Biochemist: The bacterial transcriptional regulator MraZ offers a surface where charged side chains lie beside nonpolar ones. How does a minibinder cover the greasy parts while accommodating the charges?

The target sequence is MPDKDAIFGGEHPSTIDSKGRTCIPARFREALVQAFADERFVMTKARPISLGGERYARGLSVYPLSAWNDIKRRALANEGGYTSTQLDSIKRQFLNPAVECLADKLGRVLIPPSLRSHAGLERELWFVGMDGRFDIWSRDTYDRVNDQDEQNLPADLTAIGF

The starting binder is MKKFKSPEEIEKYFKALAKFLAKASGDDEEDVYDLLEALFDLYKEFGDLDEFVEMLESIRDSFFN

Folding the sequences together gives this model.
Amino acid sequence: MPDKDAIFGGEHPSTIDSKGRTCIPARFREALVQAFADERFVMTKARPISLGGERYARGLSVYPLSAWNDIKRRALANEGGYTSTQLDSIKRQFLNPAVECLADKLGRVLIPPSLRSHAGLERELWFVGMDGRFDIWSRDTYDRVNDQDEQNLPADLTAIGF
Amino acid sequence: MKKFKSPEEIEKYFKALAKFLAKASGDDEEDVYDLLEALFDLYKEFGDLDEFVEMLESIRDSFFN
């Protein structure tokens, strides 16, 4: 059954300063309050998107704290039936880098240096709603992801009304 | 919040707001002003200025809750 609580939507520009602080879109902060009654969230590495060859688009994913705790519980219980090697990779890639965050009164959050470096975040960012989470991309990376998505569109989209 | 009418009005407003926010948050006034200007420019070019106004209102409201 589809999740009717699609919470985070749209594309929102932002910037990151020299200290690594970025403003979370107001609509995403409001969604945390309205849908989860908890402004705390967890930031970690996004699933990489293959760009062909051995190239990957790297970004960050942000989850409400309760949603993250459920992801972590399911991973540690191995609800996906992964091998031990796969579970270790999931831990190192997504669980261990995760940081619990709370925006300050100006709506800013500090992105740790390691996550900034991973995602190539330098100045201009896109915050992109993904229903139950949102992603953070550098502008250049998001342009590349969009170019690839454009090339991978199905020829026929009429079943969903395009 | 009302639409801005001129660059001079925008500058005055951002300076007054940055002064208030910096005092309330303990941040440097120039850094807060630079943040407001940078976000305004981004929303003007790539985004929705109504959303920018919503963001300013959200920030202001956080100091009164």
């Amino acid at each position: 059954m589809p999740d009717k609580d699609a919470i985070f939507g749209g594309e929102h520009p932002s910037t990151i300063d020299s200290k690594g602080r970025t403003c979370i879109p107001a609509r995403f902060r409001e969604a945390l309050v309205q849908a989860f009654a908890d402004e705390r969230f967890v930031m970690t590495k996004a699933r990489p998107i293959s760009l062909g060859g051995e190239r990957y688009a790297r970004g960050l994913s942000v989850y409400p704290l309760s949603a993250w705790n459920d992801i972590k519980r399911r991973a540690l219980a191995n609800e996906g039936g992964y091998t031990s090697t796969q579970l270790d990779s999931i831990k190192r890639q997504f669980l261990n880098p995760a940081v619990e965050c709370l925006a300050d009164k100006l709506g800013r959050v500090l992105i740790p240096p390691s996550l900034r470096s991973h995602a190539g975040l330098e100045r201009e960012l896109w915050f992109v709603g993904m229903d139950g989470r949102f992603d953070i991309w550098s502008r250049d990376t998001y342009d590349r992801v969009n170019d690839q998505d454009e090339q991978n569109l199905p020829a026929d989209l009429t079943a969903i009304g395009f | 919040m009302k639409k801005f009418k001129s660059p001079e009005e925008i500058e005055k407003y951002f300076k007054a707001l940055a002064k208030f926010l910096a005092k309330a948050s303990g941040d440097d006034e120039e850094d807060v002003y630079d943040l407001l200007e940078a976000l305004f420019d981004l929303y003007k070019e790539f985004g929705d200025l109504d959303e920018f106004v919503e963001m300013l209102e959200s920030i202001r409201d956080s100091f009164f809750n």

Structural biologist: Every structure and binding outcome here is computed, not measured. Substitutions are always in the binder, and the residues they contact are the target's.

Biochemist: Loop residue Asp27 forms salt bridges with target Arg21 and Arg108. If we change Asp27 to Phe, do we lose affinity?

Structural biologist: Yes, predicted affinity falls sharply, and no reliable complex emerges. Those arginines probably need an acidic partner.

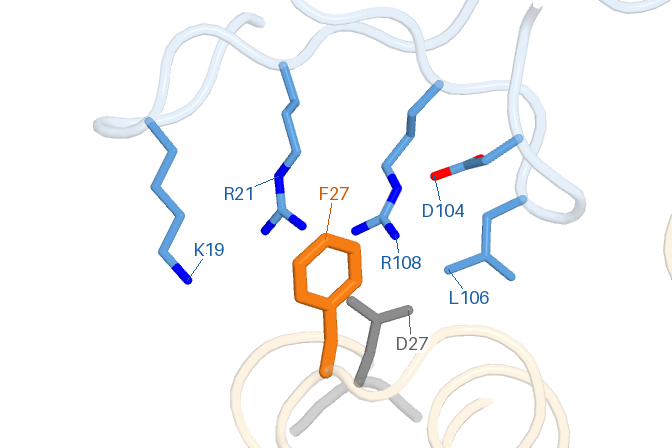
Asp27 to Phe, overlaid on the earlier pose near Arg21 and Arg108, with the old side chain gray, the new orange and target residues blue. Only one of the repeated predictions is pictured each time, with dashes for its possible hydrogen bonds; the description keeps to bonds found in a majority of the models.

Biochemist: Met55, in helix 3, rests on target Ala26. Is the Met55 to Trp mutant a stronger binder?

Structural biologist: No, it's predicted to bind about as well. The ring also reaches Cys23, apparently to little benefit. We keep Met.

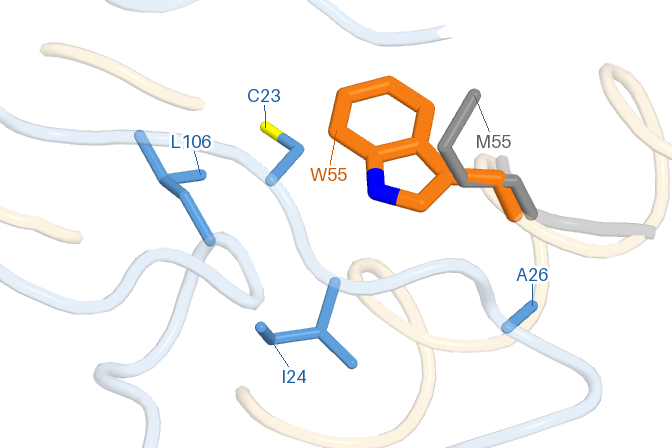
Met55 to Trp, with target Cys23 and Ala26.

Biochemist: Ala38, in helix 2, grazes target Thr15, and Ser58, in helix 3, grazes Ala26 and Arg29. Gain, loss or no change from Ala38 to Arg with Ser58 to Asp?

Structural biologist: A predicted loss. Arg38 hydrogen-bonds to Thr15 but approaches Arg123, which may repel it, while Asp58 only brushes Ala26. Either could be responsible.

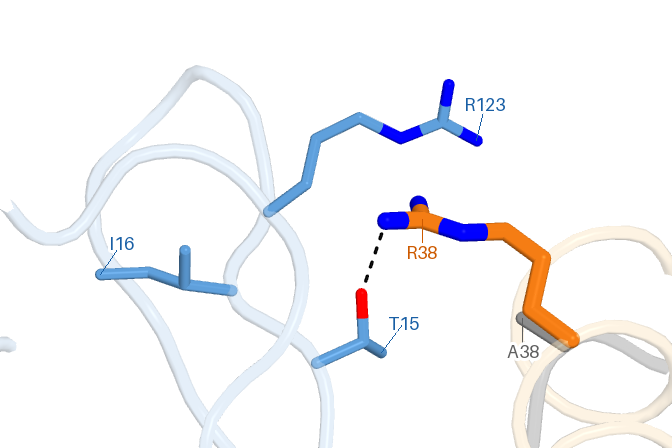
Ala38 to Arg, with target Thr15 and Arg123.

Biochemist: Ser25, in helix 1, skims target Leu106, and Ile59, in helix 3, sits against it. Say whether Ser25 to Val with Ile59 to Leu raises binding.

Structural biologist: It doesn't; it lowers predicted binding. Both new residues touch Leu106, but binder Ser62 loses its hydrogen bond to the Lys105 backbone, perhaps outweighing the added packing.

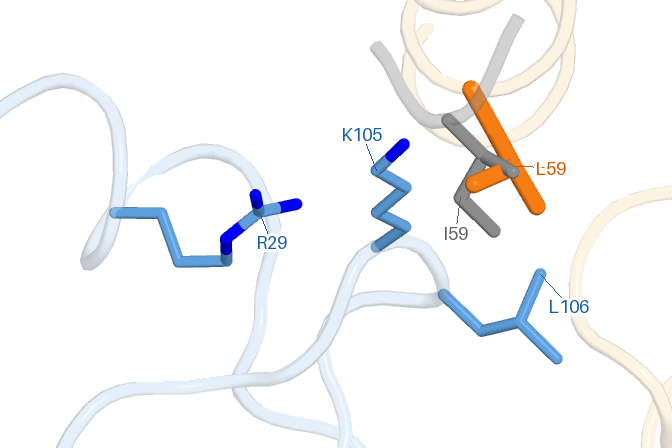
Ile59 to Leu, with target Lys105 and Leu106.

Biochemist: Leu39, in helix 2, covers target Ser14 and Cys23. What's the likely effect of Leu39 to Ile?

Structural biologist: Likely a loss in binding. Ile keeps only Cys23. Branching nearer the backbone presumably leaves it the wrong shape to span both.

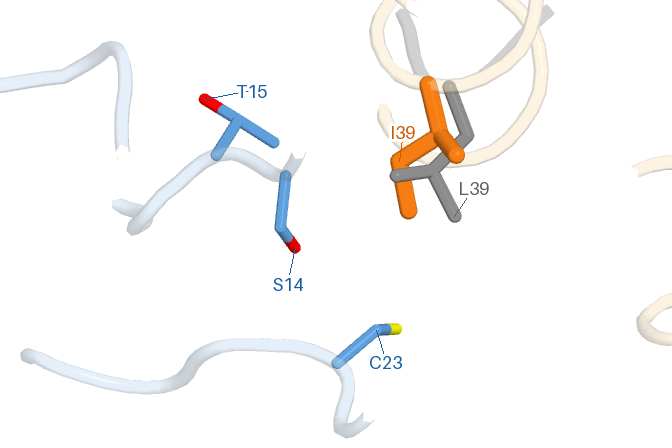
Leu39 to Ile, with target Ser14 and Cys23.

Biochemist: One turn along, Leu42 lies against target Pro13, Ser14, Thr15 and Glu124. Does Leu42 to His weaken or strengthen the association?

Structural biologist: It weakens it greatly in the prediction, leaving no trustworthy pose. A polar ring probably fits poorly where an aliphatic group nestled.

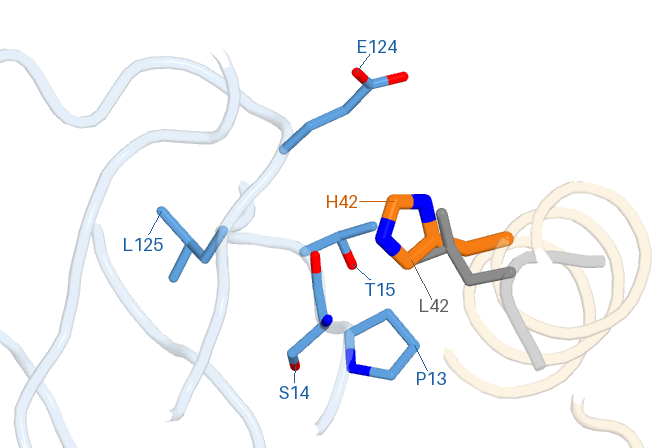
Leu42 to His, with target Pro13, Ser14, Thr15 and Glu124.

Biochemist: Neighbouring Tyr43 also touches target Pro13. If we combine Tyr43 to Met, Leu42 to Ser and, at the arginine pair, Asp27 to Thr, do we lose affinity?

Structural biologist: Yes, predicted affinity plunges, with no dependable complex. A charge and two packing groups change together, so the blame can't be divided.

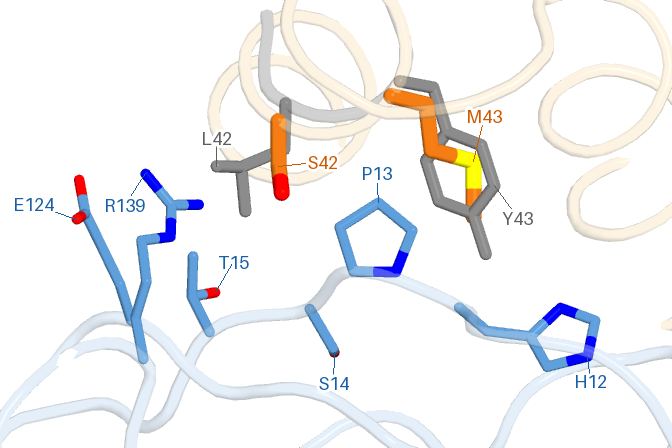
Leu42 to Ser and Tyr43 to Met, with target Pro13, Ser14 and Thr15.

Biochemist: Ser62, in helix 3, hydrogen-bonds with target Lys105, including its backbone. Is the Ser62 to Glu mutant a stronger binder?

Structural biologist: No, it's predicted to be much weaker, without a convincing pose. Glu could pair with a lysine, but it is longer and cannot donate a hydrogen bond as Ser's hydroxyl does, which may matter more.

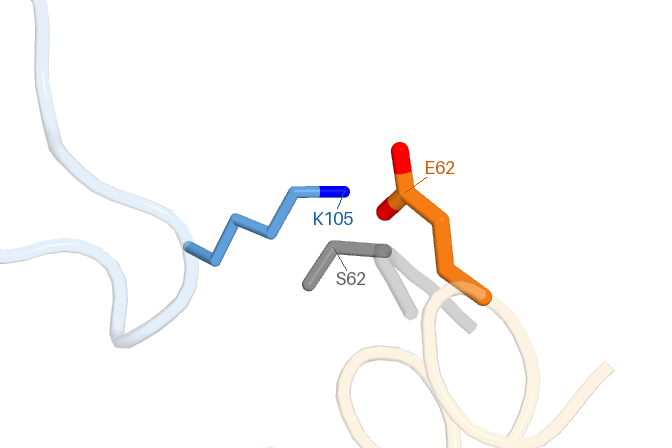
Ser62 to Glu, overlaid on the earlier pose beside target Lys105.

Biochemist: Leu35, in helix 2, touches target Cys23, and Met55 touches Ala26. Gain, loss or no change from Leu35 to Met with Met55 to Phe?

Structural biologist: A predicted gain, and this becomes the working design. Met35 keeps Cys23 and extends to Arg108, while Phe55 trades Ala26 for Cys23. Together they may enclose that nonpolar cysteine better, though neither is tested alone.

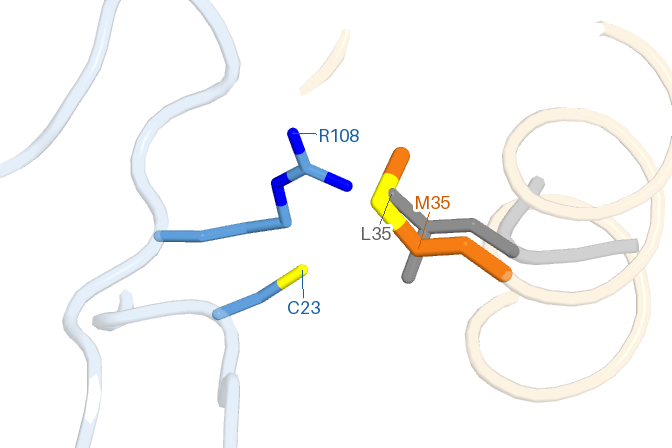
Leu35 to Met, with target Cys23 and Arg108.

Biochemist: Phe46, in helix 2, now meets target Pro13, Trp126 and Arg139. Say whether Phe46 to Tyr raises binding.

Structural biologist: It does in the prediction, so Tyr46 joins the working design. The ring keeps all three contacts and adds a hydrogen bond to Arg139, the likely source of the gain.

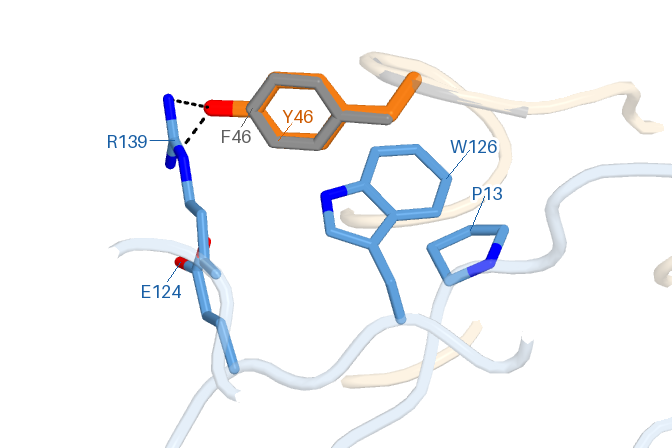
Phe46 to Tyr, with target Pro13, Trp126 and Arg139.

Biochemist: The binder's Phe14, in helix 1, has no lasting target contact. What's the likely effect of Phe14 to Tyr?

Structural biologist: Likely no real change. Tyr finds no steady partner on the target either, so Phe stays.

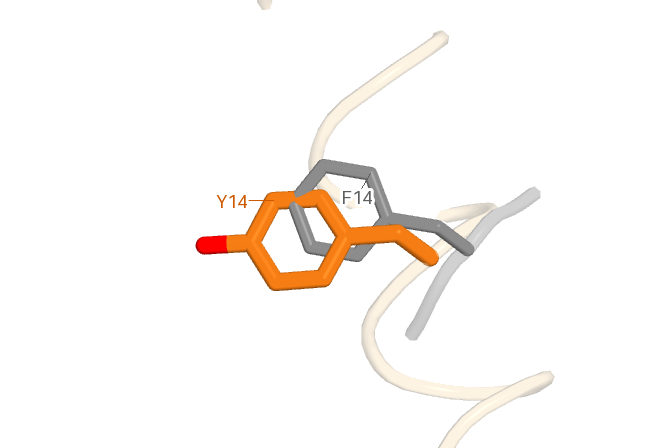
Phe14 to Tyr, with no target residue close enough to draw.

Biochemist: Asp31, in helix 2, has no steady target contact, Leu42 holds its patch around Pro13, and Asp48, in helix 3, grazes Arg27. Does combining Asp31 to Glu, Leu42 to Val and Asp48 to Met weaken or strengthen the association?

Structural biologist: It strengthens the modelled association, and all three enter the working design. The longer Glu31 forms salt bridges with Lys19 and Arg21, Val42 retains Leu's contacts, and Met48 settles on Pro13. Binder Tyr43 gains a hydrogen bond to the Pro13 backbone, and binder Glu45 pairs with Arg139, though close to the like-charged Glu124. Tyr46 and Ser62 lose some packing. The new pairings plausibly help, but no single substitution can take credit.

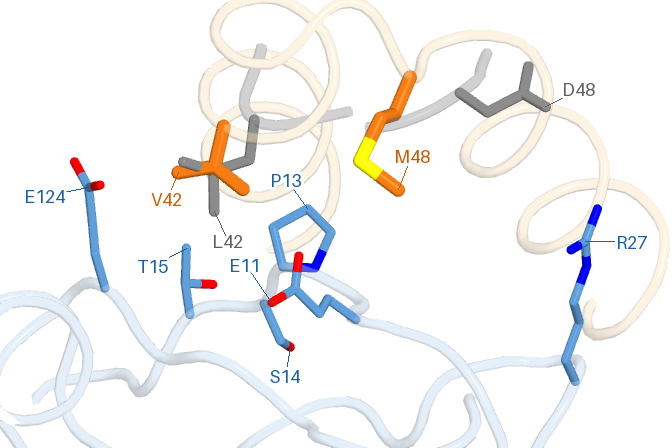
Leu42 to Val and Asp48 to Met, with target Pro13, Thr15 and Arg27.

Biochemist: Tyr46 hydrogen-bonds to target Arg139 and Met48 touches Pro13. Glu51, in helix 3, hydrogen-bonds to His12 and pairs with Arg27. If we change Tyr46 to Phe, Met48 to Ile and Glu51 to Leu, do we lose affinity?

Structural biologist: Yes, predicted affinity falls steeply. Ile48 still touches Pro13, but Phe46 cannot hydrogen-bond, Leu51 merely brushes Arg27, and binder Tyr43 leaves Pro13. Losing so many polar links probably explains it.

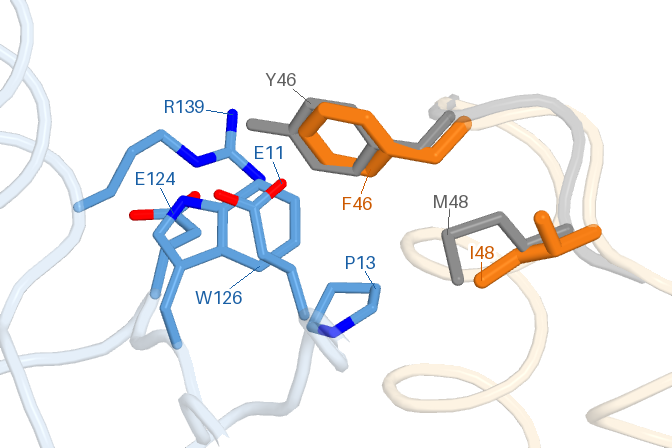
Tyr46 to Phe and Met48 to Ile, with target Pro13, Trp126 and Arg139.

Biochemist: Loop residue Ser6 has no steady target contact, and Asp27 now pairs only with Arg108. Is the mutant with Ser6 to Thr and Asp27 to Glu a stronger binder?

Structural biologist: No, it's expected to bind about as well, so neither is kept. Thr6 stays unengaged and Glu27 preserves the salt bridge, suggesting that charge matters more than length here.

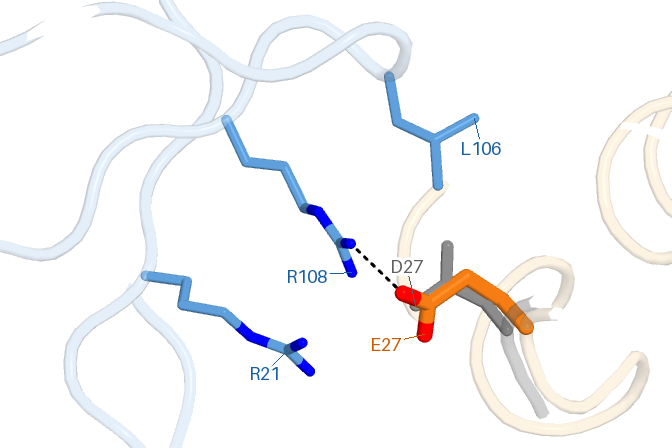
Asp27 to Glu, with target Arg21 and Arg108.

Biochemist: Binder Phe14 still lacks a target partner. Gain, loss or no change from Phe14 to Tyr in this background?

Structural biologist: No predicted change. Tyr again makes no lasting contact, and Phe stays.

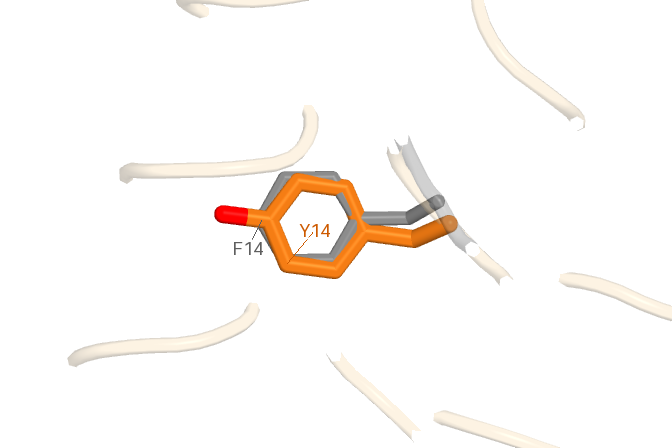
Phe14 to Tyr, with no target residue within drawing range.

Biochemist: Asp27 pairs with target Arg108, Tyr43 packs against and hydrogen-bonds to Pro13, and Phe63, in helix 3, covers Lys105 and Leu106. Say whether Asp27 to Glu, Tyr43 to Phe and Phe63 to Trp together raise binding.

Structural biologist: They don't; predicted binding drops heavily, with no reliable pose. Glu27 is tolerated in the earlier mutant, so suspicion falls on the missing hydroxyl at 43 or the bulkier ring at 63.

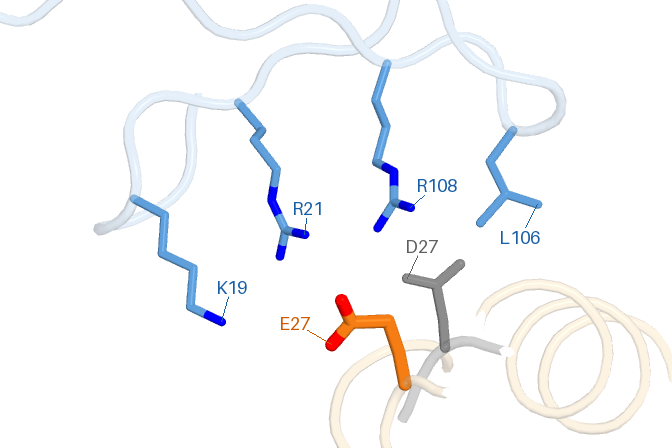
Asp27 to Glu, overlaid on the earlier pose near target Arg21 and Arg108.

Biochemist: Tyr43 holds target Pro13, Glu45 pairs with Arg139 beside Glu124, and Glu51 links His12 and Arg27. What's the likely effect of Tyr43 to Asp, Glu45 to Val and Glu51 to Asp?

Structural biologist: Likely a large loss in binding, and no credible complex forms. Removing a ring, removing a charge and shortening an acid could each contribute.

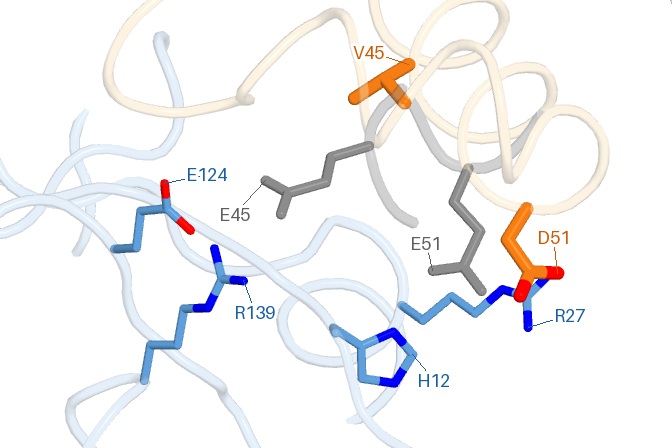
Glu51 to Asp and Glu45 to Val, overlaid on the earlier pose near target His12, Arg27 and Arg139.

Biochemist: Asp27 pairs with target Arg108, Glu31 with Lys19 and Arg21, and Tyr46 hydrogen-bonds to Arg139. Does combining Asp27 to Ser, Glu31 to Asp and Tyr46 to Phe weaken or strengthen the association?

Structural biologist: It weakens the computed association severely, leaving the pose uncertain. Ser lacks the charge, Asp the reach and Phe the hydroxyl, so all three links are probably compromised.

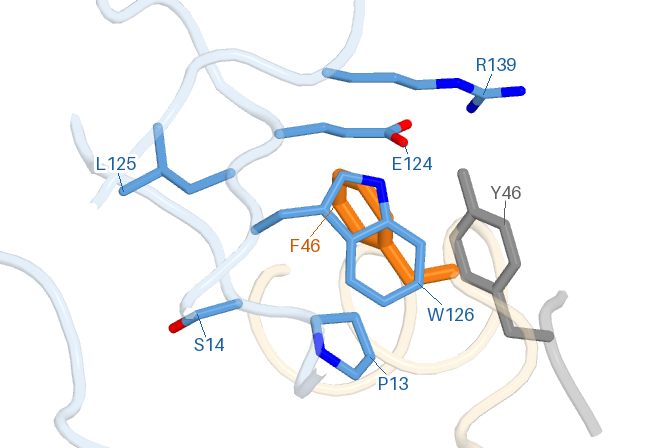
Tyr46 to Phe, overlaid on the earlier pose near target Pro13, Trp126 and Arg139.

Biochemist: Which design comes out best?

Structural biologist: The working design with Glu31, Met35, Val42, Tyr46, Met48 and Phe55, predicted to bind far better than the starting one.

Its sequence is MKKFKSPEEIEKYFKALAKFLAKASGDDEEEVYDMLEALFDVYKEYGMLDEFVEFLESIRDSFFN

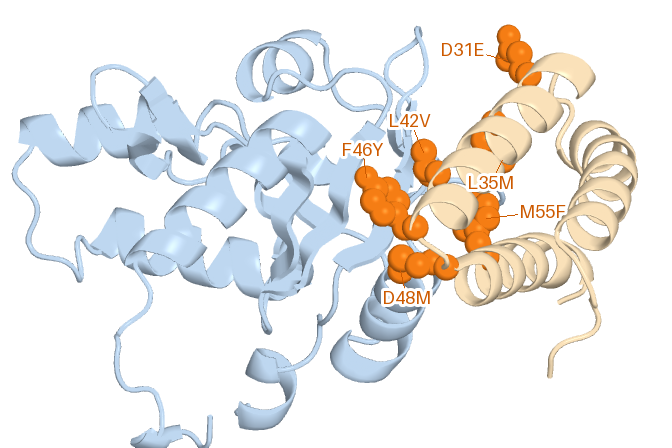
The final complex, with the target pale blue, the binder pale orange and side chains that differ from the start as orange spheres.

Biochemist: So what does MraZ want from a binder?

Structural biologist: The predictions favor nonpolar packing bordered by acids and hydroxyls. Met35, Leu39 and Phe55 gather around target Cys23; Leu or Val at 42, with Tyr43, Tyr46 and Met48, surrounds Pro13; and Leu21, Ile59 and Phe63 cover Leu106. Acids at 27, 31, 51 and 54 meet target Arg108, Lys19, Arg21 and Arg27. Tyr46 offers a hydroxyl to Arg139, and Ser62 one to the Lys105 backbone.

They disfavor Phe at 27, Ile at 39, His at 42 and Glu at 62. Stripping several polar contacts at once also fares badly, although those combined mutants leave each position's share uncertain.